# Designing a minibinder against the tail terminator

Target, the tail terminator: MVVQVDDTLFPDIQEVLMVYLAPLGETDTEPPIADDSDDPDSVGVGIQINRVGGHNDGISDYPRVQITCHHPDPRGASLLARKVANYMERIIDASIVVEDEPKPIGIDSCRVDTPPESEPYENPDARREVAFYALSLQKPWRI

Starting binder: SDEEKILLYNRLKVRYRLQLRREVRRRVEEAKAEGAKDYKKEYFKIYKELKHKFLEKFEEELNQ

Co-folded model of the target and the binder:
């Protein structure tokens, strides 16, 4: 039997998390854009997910992810961030189906690197809560 | 089941959102090449133009 090393990509962690967190609100990789504003700097309500670092060893990927919760009310941003933190605590129990992956994605570990905290602000219409998570996951083909 | 339908809805919506963001970024790069200087304003304009088209495509796929 020939074992062929395939250059299959690791799952896109941003897409995986957008799907996993979707029950909590609108998920995106960019700041949510308010539909009722003509201001390009205005942001909507939502959960922004960005890979900001990490590494892989060819078997496992170890992404570092920034999750930013946006809401015009500071209490709303804080509540959303706490709901996200609860979901992230349970992500190792999840089986996440994304498009273009033949098998569900499992997360092997998730650790809070920087817990949610408010960013300094001068905009009364927008609030942000930023947290950082370190995850690990394997390529789908190793099953 | 209702859970399976919700999961399908969410994964398809996420896919279309990513496709929308990718297309908007591509068009912003074209605008840069043509001399546009306020990239945030271009992004906002193009996003507003394209959002409804991608939502229509998503709704069509969801409804078959």

Every structure and outcome here is computational: a prediction, not an assay, decides each answer.

## Along the binder's first helix

Is binding to the target worse or better with R11V/R17P/Q19M?

Prediction: Far worse, so the starting design remains the running best. Binder Arg11 pairs with target Glu99 and binder Arg17 with target Glu26, while binder Gln19 has no steady contact. The variant cannot be placed reliably. Lost charges and a helix-breaking proline are both plausible causes.

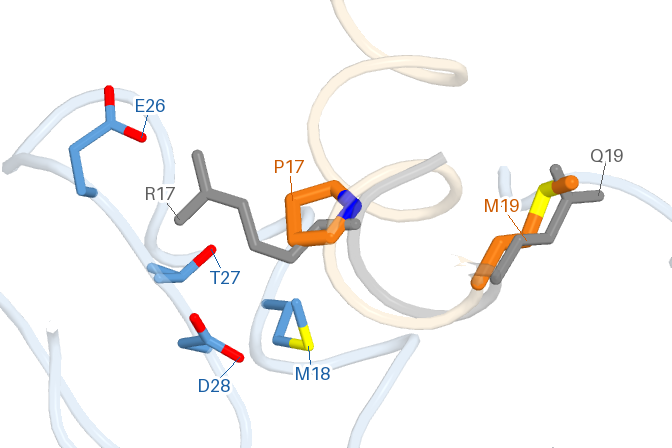
R17P/Q19M laid onto the earlier pose, with old side chains in gray, new ones in orange, and target Met18, Glu26 and Asp28 in blue. In every panel, a dashed line is a polar contact in that particular model; the description keeps to bonds found in a majority of the models.

Is binding to the target enhanced by the L12N/K13N/L18R variant?

Prediction: No, greatly diminished, and the swaps are dropped. Binder Leu12 rests against target Glu99, binder Lys13 pairs with target Glu26, and binder Leu18 covers target Glu15 and Met18. With all of them changed and no dependable docking, the blame cannot be divided.

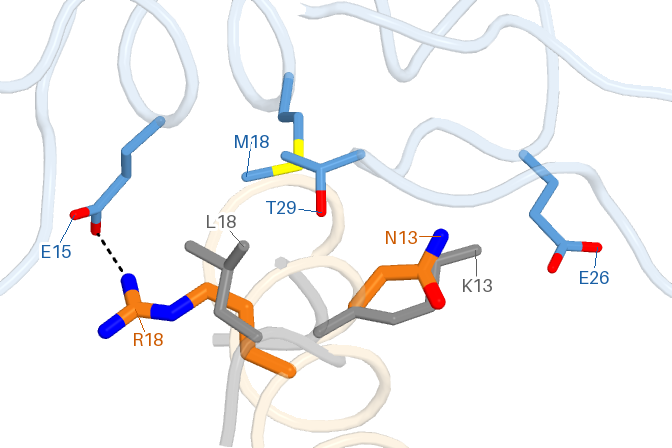
L18R/K13N near target Glu15, Met18 and Glu26.

Is the R11V/R15K/L55Y variant a stronger binder than the running best?

Prediction: No, about equivalent, and it is not kept. Binder Val11 still touches target Val97 and Glu99 but cannot form arginine's salt bridge. Binder Lys15 now pairs with target Glu99, where Arg15 paired with target Asp100, which may compensate. Binder position 55 has no steady contact either way.

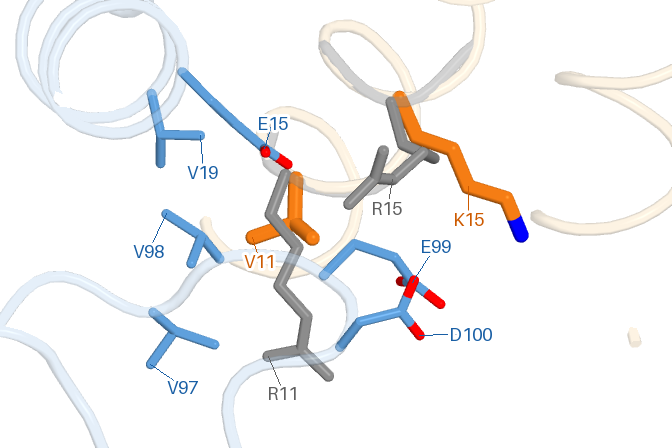
R11V/R15K near target Val97, Glu99 and Asp100.

## Both helices and the target's acidic loop

If we swap in the K40R/K48Q/K51N variant, does the binder hold onto the target any differently?

Prediction: Yes, it loses much of its hold, and the running best stays. Binder Lys40 and Lys51 form salt bridges with target Asp41 and Asp35, while binder Lys48 hydrogen-bonds to the target backbone at Ala34, Asp35 and Ser37. In the variant, Arg40 bonds to the backbone of target Pro40, Gln48 only grazes the loop, and Asn51 has no lasting partner. The binder shifts, and its Arg11 leaves target Val97 and Glu99. Positive charge on the second helix probably helps position the whole binder.

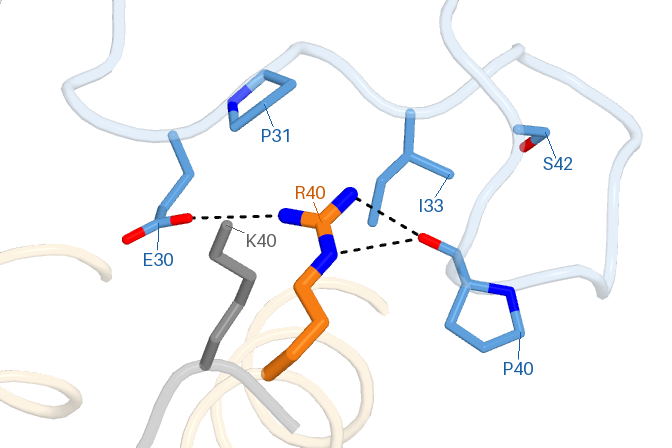
K40R, with the old binder laid onto the new pose, near target Pro31, Ile33 and Pro40.

Would you expect R15Y/Y47V/K48Y to help this binder engage the target?

Prediction: No, it should hinder engagement severely, and it is set aside. The swaps remove the binder's Arg15, which pairs with target Asp100, its Tyr47, which leans on target Ile33, and its backbone-binding Lys48. No convincing complex emerges, perhaps because both helices lose contacts at once.

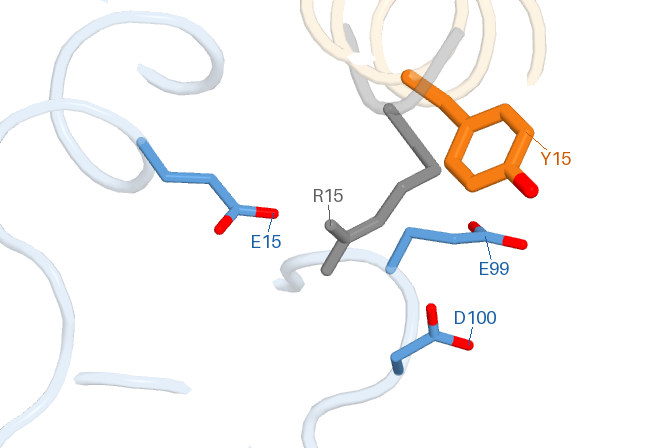
R15Y near target Glu15, Glu99 and Asp100.

Can you tell me, please, whether binding to the target gets worse or better with the R11V/R17P/F44H variant?

Prediction: Much worse, most likely, so nothing carries forward. Proline again interrupts the binder's first helix. Binder Phe44, which lies against target Ile33, Asp38, Asp39 and Pro40, becomes a smaller, more polar ring. Either change could explain why the binder finds no clear position.

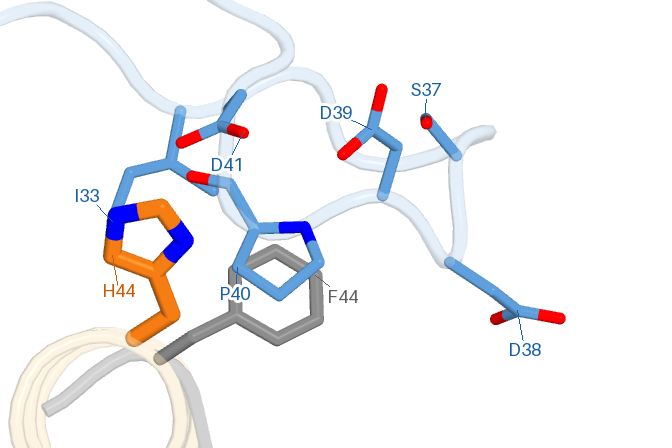
F44H laid onto the earlier pose, near target Ile33, Asp38, Asp39 and Pro40.

Is binding to the target worse or better with R17K/L18F/K51R?

Prediction: Far worse, and these conservative swaps are discarded. Binder Lys17 keeps the salt bridge to target Glu26, binder Phe18 still covers target Glu15 and Met18, and binder Arg51 still pairs with target Asp35. Binder position 17 no longer touches target Asp28, and binder Arg21 loses its hydrogen bond to the backbone of target Pro31. These small changes do not readily explain so large a drop.

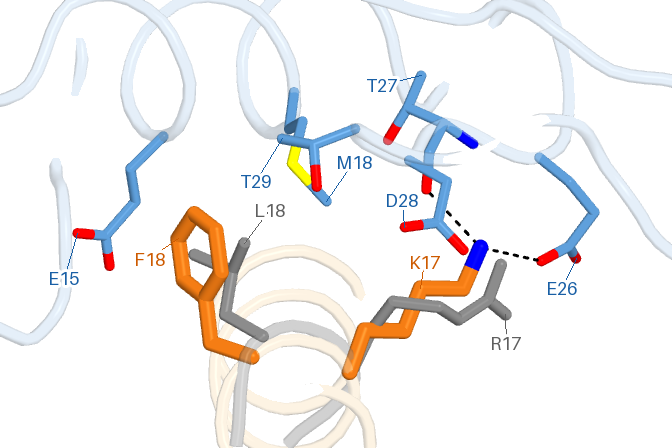
R17K/L18F near target Glu15, Met18, Glu26 and Asp28.

## The target's helix and the loops around it

Is binding to the target enhanced by the R11D/V14H/Y47W variant?

Prediction: No, sharply diminished, and the running best stands. Binder Val14 sits against target Glu15, Met18 and Val19, a largely nonpolar spot that may suit histidine poorly. Binder Asp11 would bring negative charge toward target Glu99, and binder Trp47 would add bulk by target Ile33. The variant's placement is uncertain, so these are inferences.

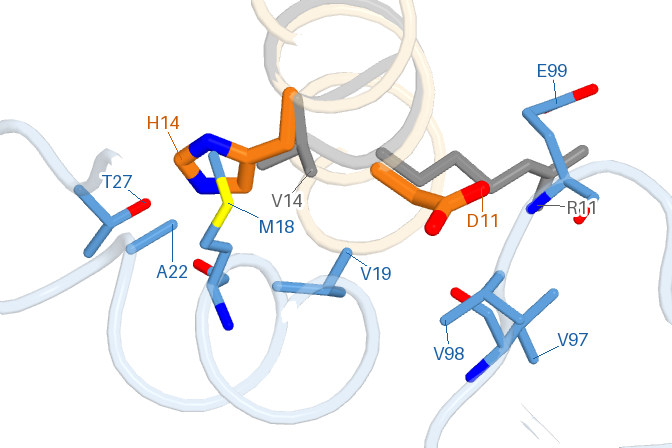
V14H/R11D laid onto the earlier pose, near target Met18, Val19 and Glu99.

Is the R11V/R15K/E49Q variant a stronger binder than the running best?

Prediction: No, roughly equivalent, so it is not adopted. Again binder Val11 touches target Val97 and Glu99, and binder Lys15 takes over the salt bridge to that glutamate. Binder position 49 has no steady partner before or after. Binder Arg11 therefore seems replaceable, at least alongside Lys15.

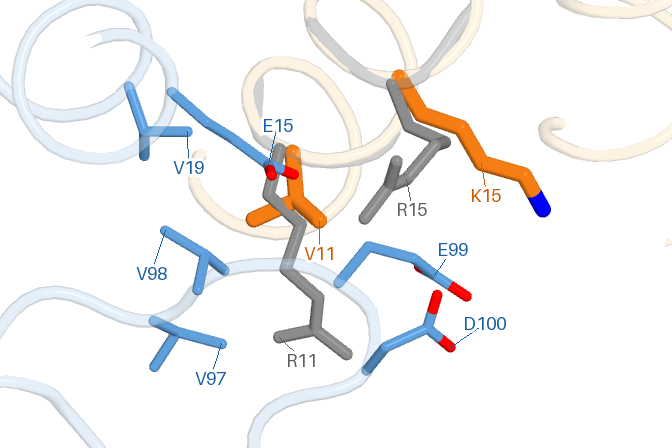
R11V/R15K beside target Val19, Val97, Glu99 and Asp100.

If we swap in the R11V/R17N/F44H variant, does the binder hold onto the target any differently?

Prediction: Yes, it loses hold badly and is dropped. No reliable complex forms even without a proline. Since R11V is tolerated in other company, suspicion falls on binder Asn17, perhaps too short to replace arginine at target Glu26 and Asp28, and on binder His44, replacing the phenylalanine beside target Ile33.

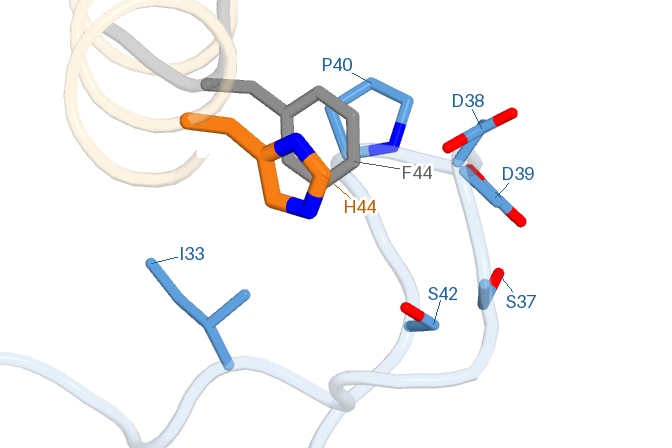
F44H near target Ile33, Asp38 and Pro40.

Would you expect K13D/K48N/K51W to help this binder engage the target?

Prediction: No, it should greatly hinder engagement, and the lysines stay. Binder Asp13 would face target Glu26 with a like charge, while binder Asn48 and Trp51 give up the positive groups that meet the loop around target Asp35. The binder settles nowhere clearly, plausibly because it no longer complements this acidic surface.

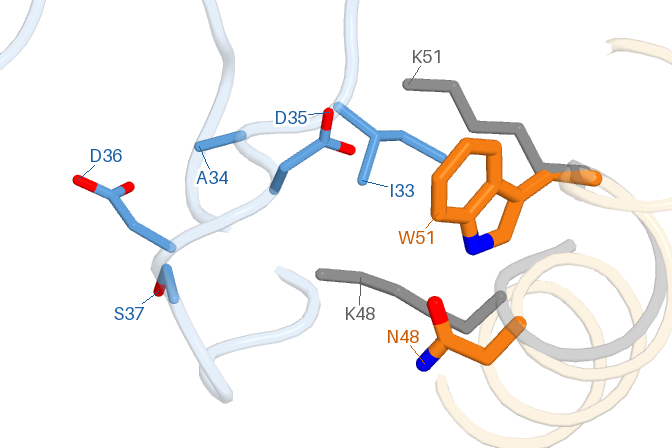
K48N/K51W laid onto the earlier pose, near target Ala34, Asp35 and Ser37.

Can you tell me, please, whether binding to the target gets worse or better with the R11M/R17Y/R25Y variant?

Prediction: Far worse, most likely, leaving the running best unchanged. Binder Arg11, Arg17 and Arg25 pair with target Glu99, Glu26 and Glu30, respectively. Methionine and tyrosine offer bulk without charge, and losing these salt bridges together may be why no trustworthy arrangement appears.

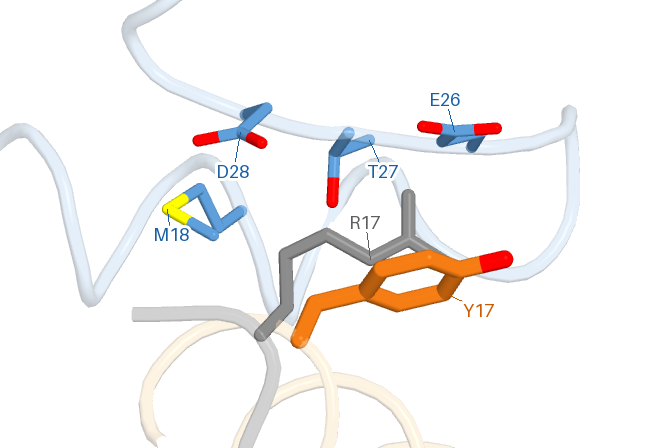
R17Y near target Met18, Glu26 and Asp28.

Is binding to the target worse or better with V14F/R15Y/Y43K?

Prediction: Much worse, and it is not kept. Binder Phe14 may crowd target Met18 and Val19, where valine fits. Binder Tyr15 cannot keep the salt bridge to target Asp100, and binder Lys43 replaces a ring resting on target Glu30. The docking is too uncertain to separate these effects.

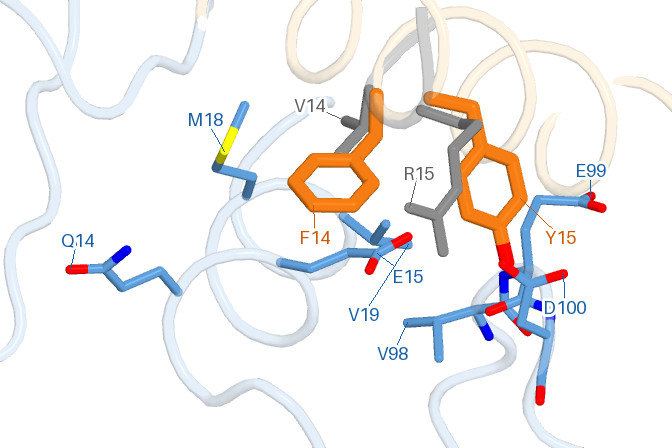
V14F/R15Y laid onto the earlier pose, near target Met18, Val19, Glu99 and Asp100.

Is binding to the target enhanced by the L12V/L18V/K48Y variant?

Prediction: No, heavily diminished, and the swaps are discarded. Valine is shorter and less suited to a helix than the binder leucines touching target Glu99, Glu15 and Met18. Tyrosine probably cannot copy the backbone bonds of binder Lys48. The variant has no well-defined position in which to check either idea.

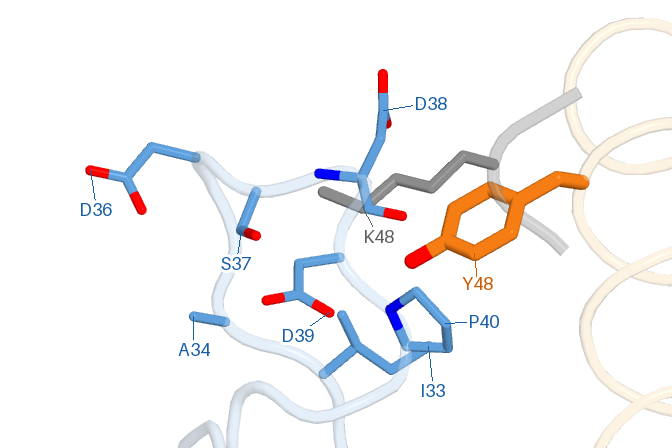
K48Y near target Ala34, Ser37 and Asp38.

## The target's stretch from Glu26 to Ser42

Is the L12E/K40R/F44P variant a stronger binder than the running best?

Prediction: No, far weaker, so it is dropped. Binder Pro44 removes the ring lying against target Ile33 and Pro40 and may kink the second helix. Binder Glu12 could repel target Glu99, while binder Arg40 retains the charge that paired with target Asp41. No dependable complex results.

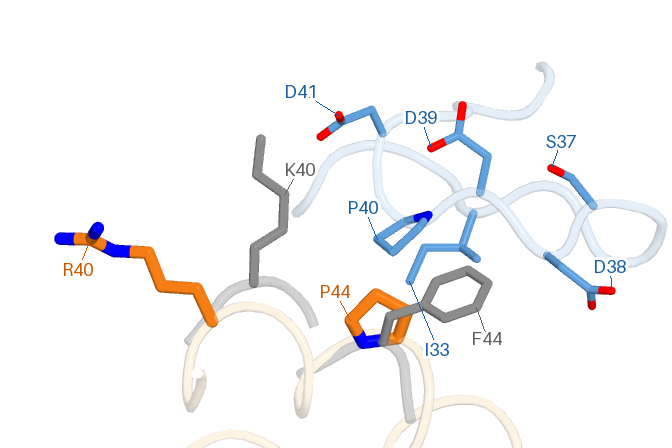
F44P/K40R laid onto the earlier pose, near target Ile33, Pro40 and Asp41.

If we swap in the R17E/R21K/K51T variant, does the binder hold onto the target any differently?

Prediction: Yes, it loses a great deal of hold, and the running best stays. Binder Glu17 would put an acid beside target Glu26 and Asp28. Binder Lys21 lacks the broad tip of the arginine that meets target Asp28 and the Pro31 backbone, and binder Thr51 cannot form a salt bridge with target Asp35. Charge mismatch may explain the unresolved docking.

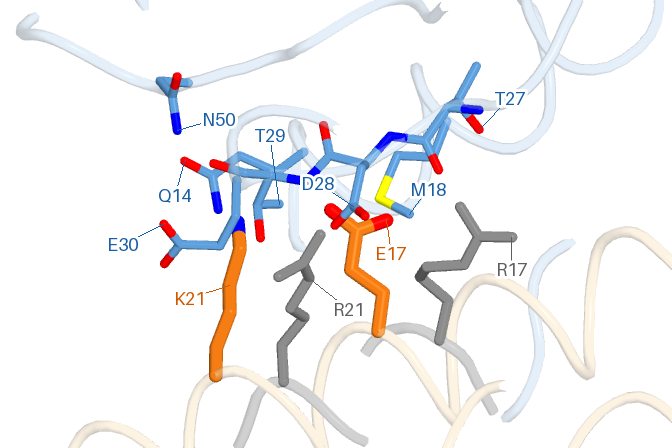
R21K/R17E laid onto the earlier pose, near target Thr27, Asp28 and Glu30.

Would you expect R15F/K40R/F44K to help this binder engage the target?

Prediction: No, it should hinder engagement severely, and it is set aside. Binder Phe15 still touches target Glu99 but loses the salt bridge to target Asp100. Binder Arg40 trades target Asp41 for Pro31, and binder Lys44 stays against target Ile33 and Pro40 while adding backbone hydrogen bonds. These gains apparently fail to offset the lost ring, the lost salt bridges and the reduced contact made by binder Arg11 and Arg17.

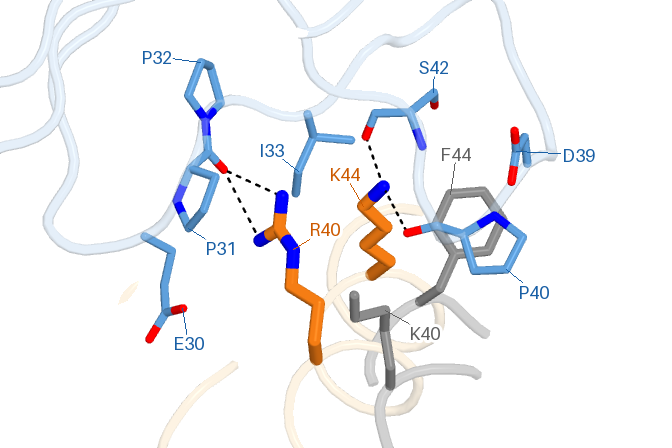
F44K/K40R near target Pro31, Ile33, Pro40 and Ser42.

Can you tell me, please, whether binding to the target gets worse or better with the R17H/L18R/K57L variant?

Prediction: Better, most likely, and this design becomes the running best. Binder His17 replaces the salt bridge to target Glu26 with a hydrogen bond and lies against target Glu26 and Asp28. Binder Arg18 keeps leucine's contacts with target Glu15 and Met18 and adds a salt bridge to that glutamate. Binder position 57 has no steady contact. Elsewhere, binder Lys13 moves from target Glu26 to Ala22, and binder Arg11 loses its salt bridge.

Arginine's long stem and charged tip may suit a site that is both nonpolar and acidic. Yet L18R fares poorly with L12N/K13N, so any benefit seems to depend on its neighbors, and the credit belongs to the combination.

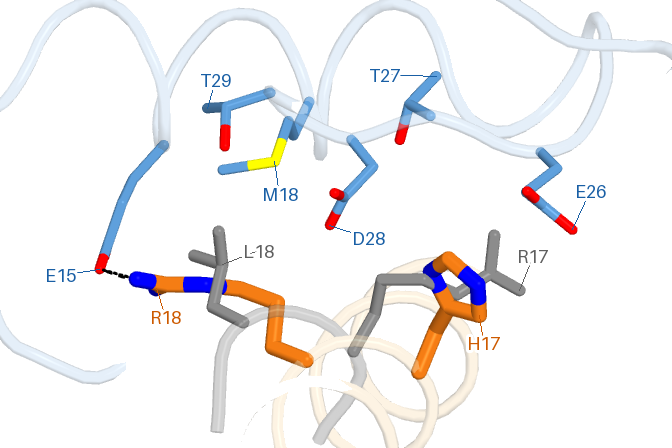
R17H/L18R near target Glu15, Met18, Glu26 and Asp28.

Is binding to the target worse or better with L7Q/V28A/Y43E added to the running best?

Prediction: Better, and these swaps also carry forward. Binder Leu7 has no steady contact, whereas Gln7 hydrogen-bonds to the backbone of target Ser95 and Val97 and rests against the latter. Binder position 28 stays out of steady contact. Binder Glu43 still touches target Ile33, but exchanges tyrosine's hydrogen bond to target Glu30 for a close approach of like charges. Binder His17 also gains a hydrogen bond to target Asp28. The new bonds may outweigh the repulsion, though no swap is tested alone.

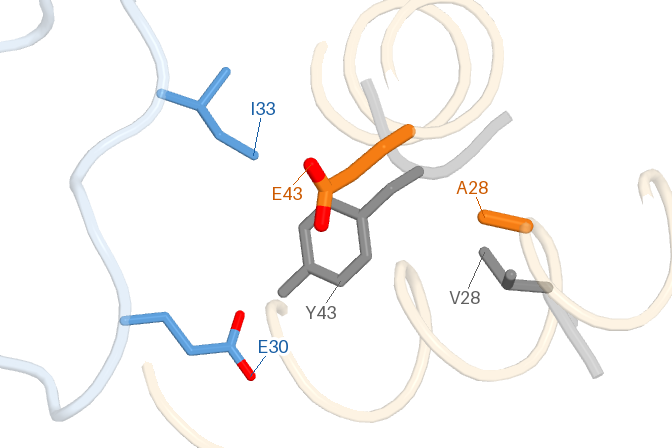
Y43E/V28A with target Glu30 and Ile33.

## The whole interface

The best design overall carries L7Q/R17H/L18R/V28A/Y43E/K57L. It is predicted to bind far better than the start, with a confidently modelled interface.

Its sequence: SDEEKIQLYNRLKVRYHRQLRREVRRRAEEAKAEGAKDYKKEEFKIYKELKHKFLELFEEELNQ

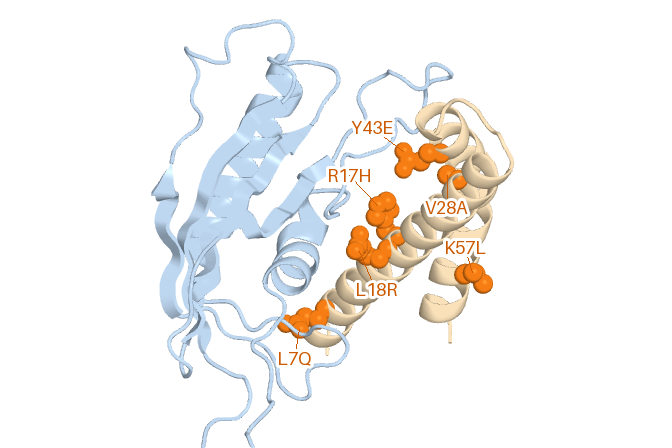
The final complex, with the target in pale blue, the binder in pale orange and side chains that differ from the start as orange spheres.

What does this target want from a binder?

The predictions favor a positively charged face with a few well-fitted nonpolar groups. On the binder's first helix, Arg18, Arg21 and Arg25 meet the target's Asp28 and Glu30, and His17 hydrogen-bonds to target Glu26 and Asp28. A small nonpolar residue at binder position 14 fits target Met18 and Val19. Arginine or lysine at binder position 15 pairs with target Glu99, and binder Gln7 and Lys13 offer hydrogen bonds to the target's backbone.

On the second helix, the predictions favor aromatic rings at binder positions 44 and 47 against target Ile33, and lysines at 48 and 51 for the target's loop backbone and Asp35.

They disfavor designs with proline inside either helix, a bulky residue at binder position 14, or several positive charges removed together. Acids at binder positions 11, 12, 13 and 17 appear only in designs predicted to be far worse, although one is tolerated at 43. Because swaps always come in groups, each single-position preference remains an inference.